Nanobody mutations against a three-helix bundle dimerization domain

The target was a three-helix bundle dimerization domain-containing protein from an unclassified *Rhodococcus*, and the sequence used may be only one domain of it. The binder was a nanobody, a single antibody domain that meets its target mostly through three loops, CDR1, CDR2 and CDR3. All structures were modelled and all changes in binding were computed; nothing was tested in the lab.

Target sequence: MSPEEEQRQIKLVVDRLSLRYPEKTYAQVSDAVARAYGGFAGGRIRDFIPLLVERHADQELARAVVPVRP

Starting nanobody sequence: DVQLVESGGGSVQAGGSLRLSCAASGKTLRKSVVGWFRQAPGKEREGVAAGFSSTGRTYYADSVKGRFTVSLDNAENTVYLQMNSLKPEDTALYYCAATDYDDSDYDGGNQFAYWGQGTQVTVSS

In silico complex, binder last:
Amino acid sequence: MSPEEEQRQIKLVVDRLSLRYPEKTYAQVSDAVARAYGGFAGGRIRDFIPLLVERHADQELARAVVPVRP
Amino acid sequence: DVQLVESGGGSVQAGGSLRLSCAASGKTLRKSVVGWFRQAPGKEREGVAAGFSSTGRTYYADSVKGRFTVSLDNAENTVYLQMNSLKPEDTALYYCAATDYDDSDYDGGNQFAYWGQGTQVTVSS
């Protein structure tokens, strides 16, 4: 997979997770994906990076702290 | 103790089909990303297909998209790779691999921690 295709696939992860977590803003989802993607910057095996990133970002978004209501 | 055992490799003519199996013991694959890799003589190992059972997401290399399907049987703790419309270029040693998992942390998905021994797939013209 080319670096350009990897980046394109990461953008698709943001789109999919935005649909999965409609209560989150696009920015919140995009930030979670960016954090997960950054965690693989030094990874030697990159063939499935978008799937690994999706798994990690999904776990983060599912565990988001429930806001305290005033 | 985690073990991955591949089976189902063999010889087939171009256009044929094979189904590879990867049976896991010692750990459930339900929380892992499970991937299939292949390596032909003189070439770098490449990722072919992978899946994450918890979300149902899959990924395929462009060279196999539309021809290969990855699936997981949680009851059998086994991952399958259905390979259709095989080409001579698919000739390789095929490995299954699985990530370790952590159900509580955000330190990133790990590189593939467990690897099978490989099963040979040979596609003749």

Numbering simply counted along each chain and did not follow an antibody scheme. The target site combined helices with the loop around G43 to F48. Its nonpolar part included F40, I45, F48, L51 and L52. Around this lay charged residues: R16, R20 and R55 were positive, E54 and D58 negative. In each step, mutations were made in the best sequence so far, called the parent sequence.

Step 1. As a result of R57W + N110L, predicted affinity decreased, and the parent sequence stayed as it was. R57, in CDR2, had formed a salt bridge with target E54 but also sat near R16, a like charge. N110, in CDR3, had only brushed L52. The model gave no trustworthy pose for the variant, so its new contacts are unknown. Tryptophan is bulky and largely nonpolar, which was perhaps a poor match for the charged pair R16 and E54.

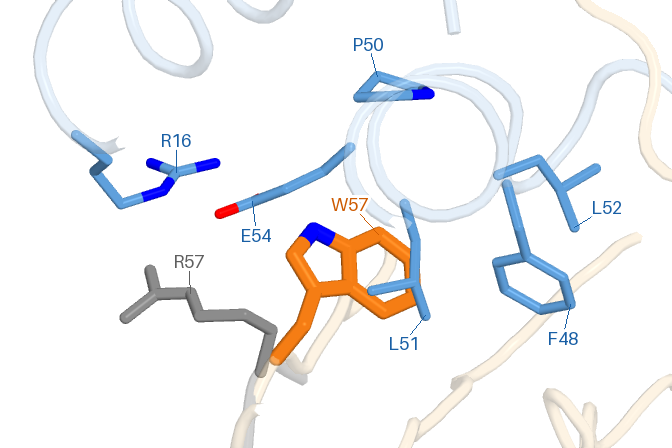
R57W modelled onto the earlier design's pose, with the old side chain gray, the new one orange and target residues, among them R16, L51 and E54, in blue. Each close-up shows one of several predicted models, with close polar atoms joined by dashes; the text follows the consensus of the predictions, so the two can differ.

Step 2. Predicted effect on affinity, A50Y + Y59R: detrimental. Neither mutation was kept. Both positions are in CDR2. A50 had rested against target F48, while Y59 had covered M1, F48 and L51. Again no reliable pose emerged, so the fate of these contacts could not be read. A likely factor was the exchange of an aromatic ring for a positive charge at position 59, where the target surface is mostly nonpolar.

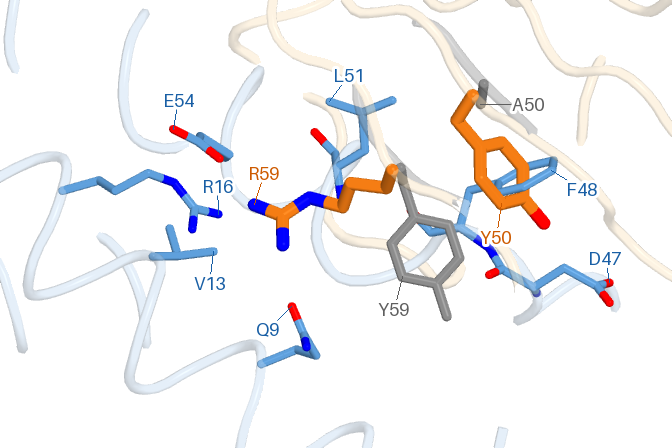
Y59R and A50Y modelled onto the earlier design's pose, with target residues including R16, F48, L51 and E54.

Step 3. Carrying Y101S + G109W, the binder was predicted to bind like the parent sequence, which was therefore retained. Both residues are in CDR3. Y101 had only grazed target R55; S101 formed a hydrogen bond to R55 through its backbone. G109 had lightly touched F40 and H56, whereas W109 lay against R44. Nearby, Y106 gained contact with G39, and Q111 with F40 and L52. Because the two original side chains had contributed little contact, there may have been little to lose, but the contacts do not show why the additions brought no gain.

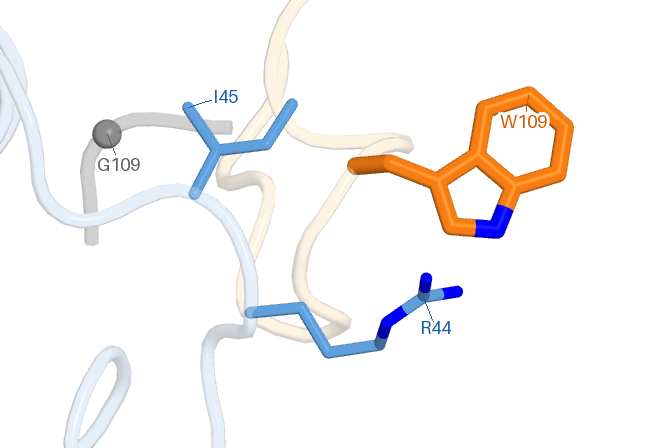
G109W in its new pose with the old binder laid over it, beside target residues R44 and I45.

Step 4. As a result of G51L + D107Y, predicted affinity held, and the parent sequence did not change. G51, in CDR2, had been at the edge of L51 on the target, and the binder's new leucine stayed there. D107, in CDR3, had no steady partner, while Y107 settled against G39. Y106 also gained contact with G39 and F40, and Q111 with F40. The contacts alone do not explain why this larger footprint was not expected to help.

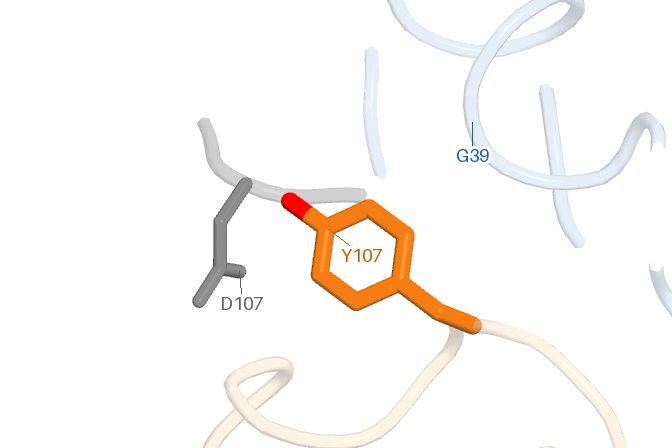
D107Y in its new pose with the old binder laid over it, beside target residue G39.

Step 5. Predicted effect on affinity, G35E + D100H: detrimental. Both mutations were dropped. G35, in CDR1, had been close to target F48, and D100, in CDR3, close to R55; each contact was slight. The variant had no dependable pose. Glutamate brought both bulk and a negative charge to a spot beside the nonpolar ring of F48, which may have been unfavorable. The separate share of D100H remained unknown.

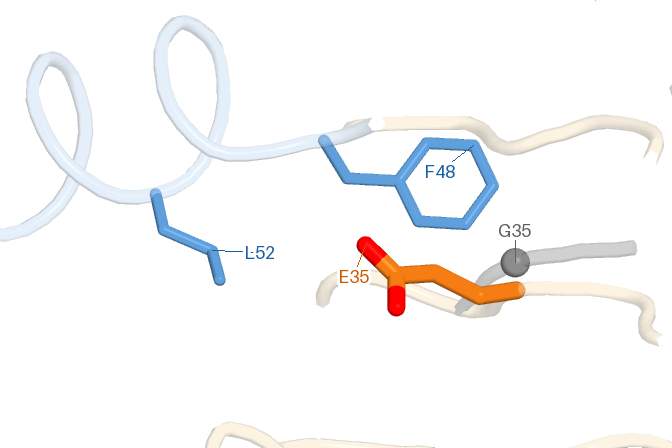
G35E, shown with target residues F48 and L52.

Step 6. Carrying Y59F + S104H + G109W + Q111L, the binder was predicted to bind like the parent sequence, so none of the four was carried forward. In CDR2, F59 kept the contacts of Y59 with M1, F48 and L51. The other three mutations were in CDR3. Position 104 had no steady partner before or after, and W109 only skimmed G39 and F40. L111 moved from G43 to F40, while F112 picked up L52. The unchanged contacts at position 59 suggest that the aromatic ring mattered there more than the hydroxyl group.

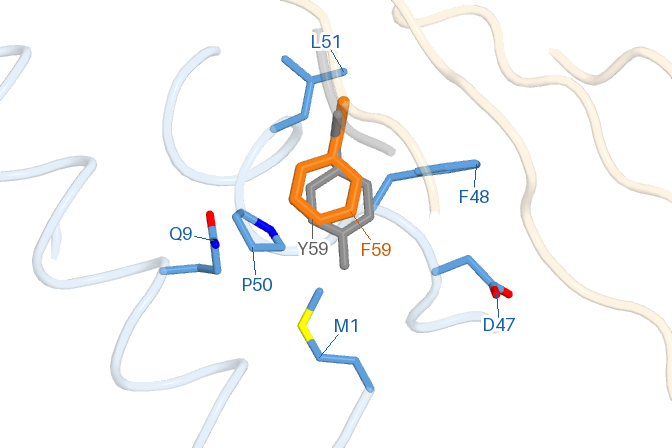
Y59F, shown with target residues including M1, F48 and L51.

Step 7. As a result of K31N + R57T, predicted affinity increased, and both mutations entered the parent sequence. In CDR1, K31 had just reached target R55; N31 formed a backbone hydrogen bond to it. In CDR2, T57 gave up the salt bridge of R57 with E54 but made hydrogen bonds to R16 and E54 and also touched L51. F52 gained contact with E54 and D58, and the backbone of S54 bonded to R20. Each mutation removed a positive charge near a target arginine, so reduced repulsion is a plausible reason, though the two were not tested apart.

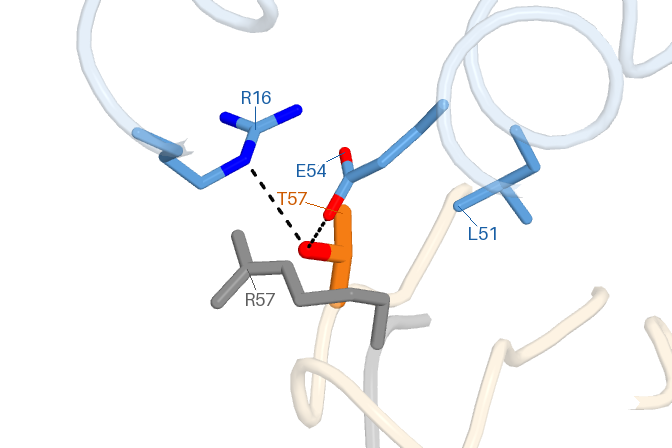
R57T, shown with target residues R16, L51 and E54.

Step 8. Predicted effect on affinity, D105V + Y106K: none expected. The parent sequence from step 7 was kept. Both positions are in CDR3. D105 had barely met target H56, while V105 lay against G39 and H56. Y106 had covered A36, G39 and H56, but K106 retained only a light touch on G39. The nonpolar contact gained by valine may have offset what was lost with the tyrosine ring.

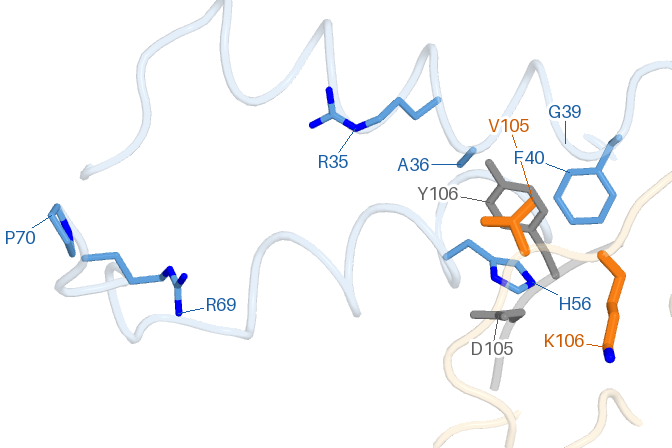
Y106K and D105V, shown with target residues including A36, G39, F40 and H56.

Step 9. Carrying F52L + F112Y, the binder was predicted to bind better than the parent sequence, and both mutations were adopted. In CDR2, L52 kept contact with target E54 and R55 but left D58. In CDR3, Y112 stayed on I45 but lost F48 and L52. Elsewhere, D105 reached F40 and H56, W115 in the framework reached I45, and Q111 let go of F40. The mutated residues themselves touched less of the target, so the gain may have come from these shifts nearby; neither mutation can be credited alone.

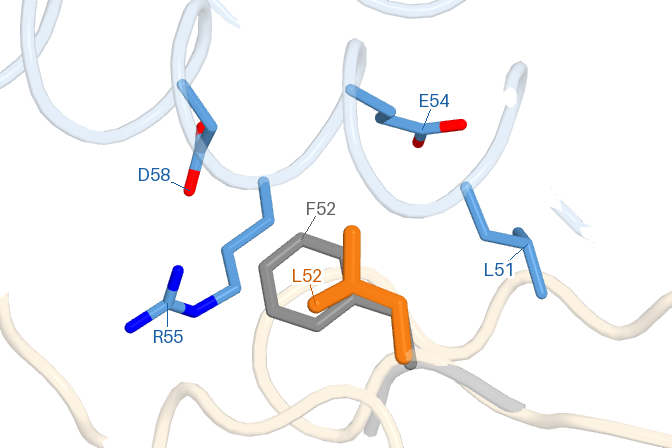
F52L, shown with target residues L51, E54, R55 and D58.

Step 10. As a result of V33Q + T55E + D103Q + Y106E, predicted affinity decreased sharply, and all four mutations were discarded. V33, in CDR1, had lain on target L51, L52 and R55. T55, in CDR2, had touched R20, E54 and D58, with a hydrogen bond to E54. In CDR3, D103 had bonded to H56, and Y106 had covered G39, F40 and H56. No trustworthy pose replaced these contacts. One probable contributor was T55E, which placed a negative charge near the acidic E54 and D58.

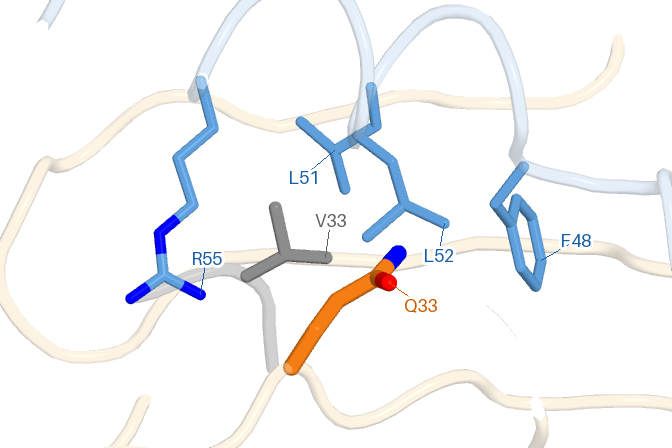
V33Q, shown with target residues F48, L51, L52 and R55.

Step 11. Predicted effect on affinity, S32Y + Y101D + D107N + Y112F: beneficial. All four became part of the parent sequence. In CDR1, Y32 touched target R55 as slightly as S32 had. In CDR3, D101 kept the backbone hydrogen bond to R55, N107 gained a backbone-to-backbone one with G39, and F112 regained F48 and L52 while staying on I45. In CDR2, S54 added a hydrogen bond to D58. The negative charge of D101 near the positive R55 was probably favorable, but the four contributions were not separated.

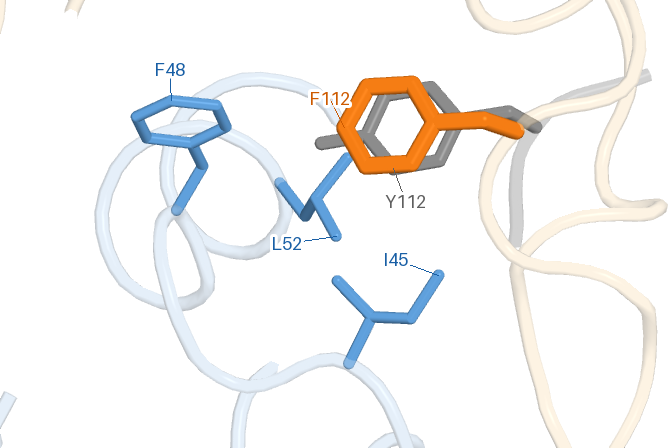
Y112F, shown with target residues I45, F48 and L52.

Step 12. Carrying D101L + Q111E, the binder was predicted to bind far worse than the parent sequence, which was left unaltered. Both positions are in CDR3. L101 lost the backbone hydrogen bond to target R55 and merely grazed it. Q111 had touched G43 and I45 and bonded to the backbones of R44 and I45; E111 kept only the I45 bond and turned to F40 and L52. N31 and D102 also lost their bonds to R55, and S54 its bond to D58. Replacing an acid near R55 with a neutral leucine probably weakened the attraction there.

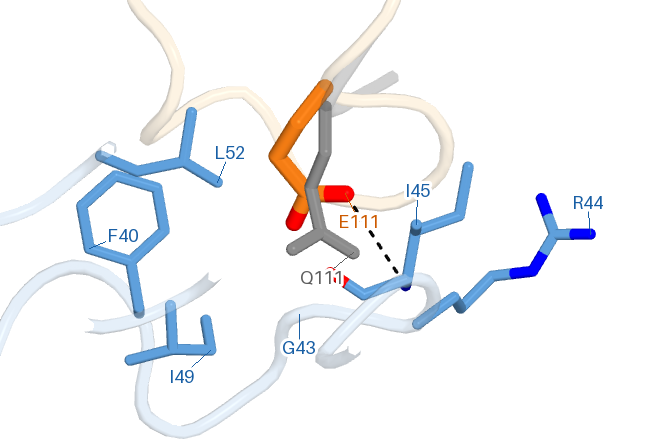
Q111E, shown with target residues including F40, R44, I45 and L52.

Step 13. As a result of T55L + D103Q + Y106H + G108A, predicted affinity decreased sharply, and the parent sequence remained in place. In CDR2, L55 still touched target R20, E54 and D58 but lost the hydrogen bond to E54. In CDR3, Q103 left H56 for faint contact with Q59 and R63. H106 lost every steady contact, including those with A36, G39, F40 and H56, and A108 shifted from G39 toward G42, G43 and R44. Q111 gained F40 and L52, but S54 and D101 lost their bonds to D58 and R55, and T57 came off R16. Leucine's side chain cannot form hydrogen bonds, which may explain part of the loss.

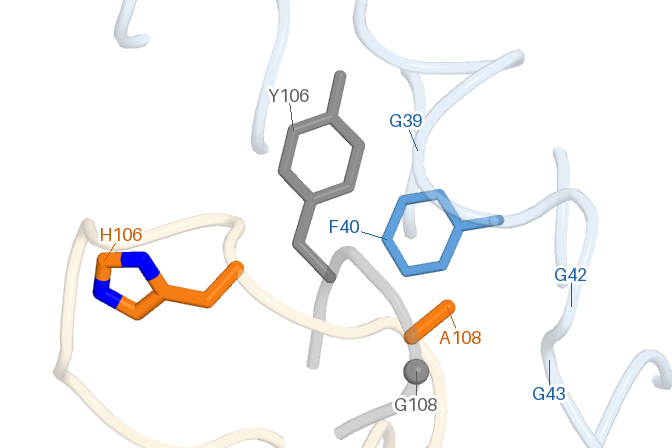
Y106H and G108A in the new pose with the old binder laid over it, beside target residues G39, F40, G42 and G43.

Step 14. Predicted effect on affinity, D102H + D105Y: detrimental. Neither was retained. Both are in CDR3. D102 had made a backbone hydrogen bond to target R55, and H102 had no steady partner. D105 had formed a salt bridge with R55 and a hydrogen bond to H56. Y105 instead bonded to the backbone of R35 and covered A36, G39, F40 and H56. D101 formed a new salt bridge with R55 and T99 a backbone bond to it, but N31 and D101 lost their backbone bonds there, and S54 its bond to D58. Having two fewer acids near R55 probably outweighed the wider contact.

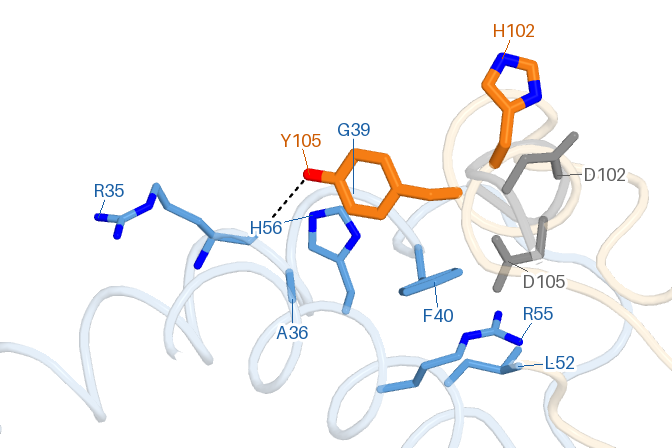
D105Y and D102H, shown with target residues including R35, G39, F40, R55 and H56.

Step 15. Carrying N31K + N107S, the binder was predicted to bind far worse than the parent sequence, so both mutations were set aside. In CDR1, K31 kept the backbone hydrogen bond to target R55. In CDR3, S107 lost the backbone-to-backbone bond with G39. Farther away, S54 lost its bond to D58, Y106 its bond to the backbone of R35, and W115 its contact with I45. Lysine returned a positive charge to the neighborhood of R55, a likely source of repulsion, though N107S may have contributed as well.

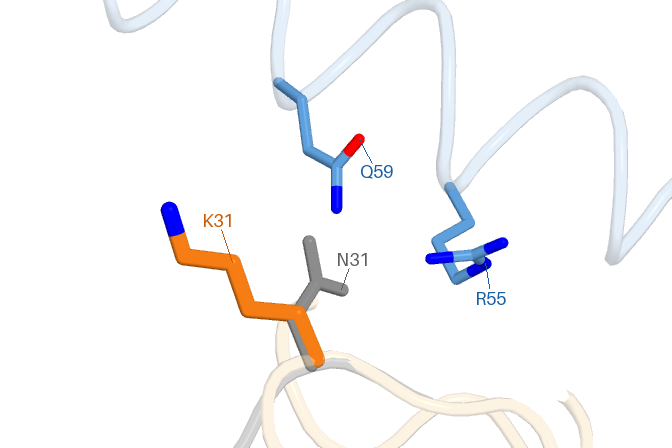
N31K, shown with target residues R55 and Q59.

Step 16. As a result of S54F + D105N, predicted affinity decreased sharply, and the parent sequence was again unchanged. In CDR2, F54 lay against target R20 and D58 but lost the hydrogen bonds S54 had made to both. In CDR3, N105 had no steady contact, whereas D105 had touched F40 and H56 and held R55 in a salt bridge. T99 gained a bond to R55, while T55 left R20 and D58, and T57 left E54. Asparagine is uncharged and could not replace the salt bridge, a probable part of the cost.

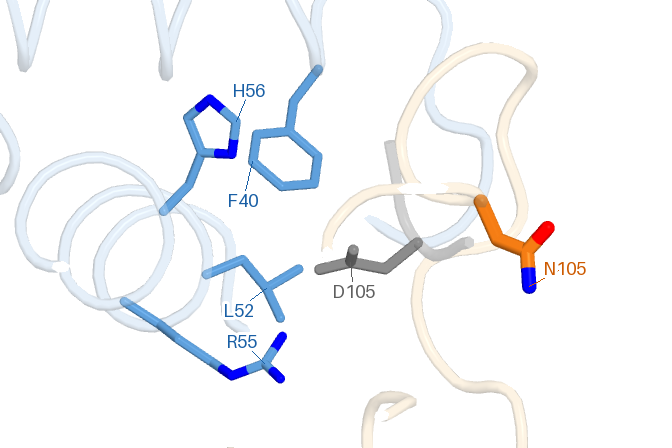
D105N, shown with target residues F40, L52, R55 and H56.

The best design overall was the parent sequence set in step 11. It differed from the start by K31N, S32Y, F52L, R57T, Y101D and D107N; position 112 had returned to phenylalanine. It was predicted to bind far better than the start, with moderate confidence in the modelled interface.

Final nanobody sequence: DVQLVESGGGSVQAGGSLRLSCAASGKTLRNYVVGWFRQAPGKEREGVAAGLSSTGTTYYADSVKGRFTVSLDNAENTVYLQMNSLKPEDTALYYCAATDDDDSDYNGGNQFAYWGQGTQVTVSS

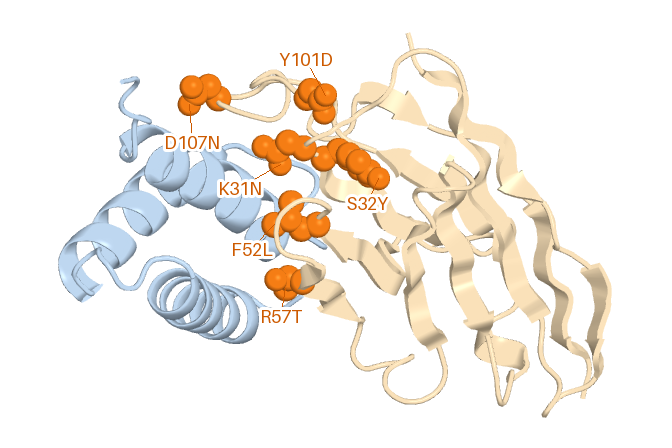
The whole final complex, with the target pale blue, the binder pale orange and the side chains that differ from the start as orange spheres.

What did this target want from a binder? The predictions favored nonpolar and aromatic side chains over its greasy surface: V33 on L51 and L52, Y59 on M1, F48 and L51, and F112 on I45, F48 and L52. At position 59, phenylalanine was tolerated, while arginine appeared in a losing pair. Around R55, they favored acids and no added positive charge: D105 made the salt bridge, D101 sat close by, and asparagine looked preferable to lysine at position 31. Near R16, R20, E54 and D58, small polar residues looked best, namely S54, T55 and T57. Larger or charged replacements there appeared only in losing combinations. Y106 offered broad contact around G39 and Q111 held the loop at R44 and I45, but changes at both were sometimes neutral in earlier parents, so their importance is less certain. The predictions advise against placing acids beside E54 and D58, or trading polar contacts for bulk. Most mutations were tested together, so these remain working rules, not proven ones.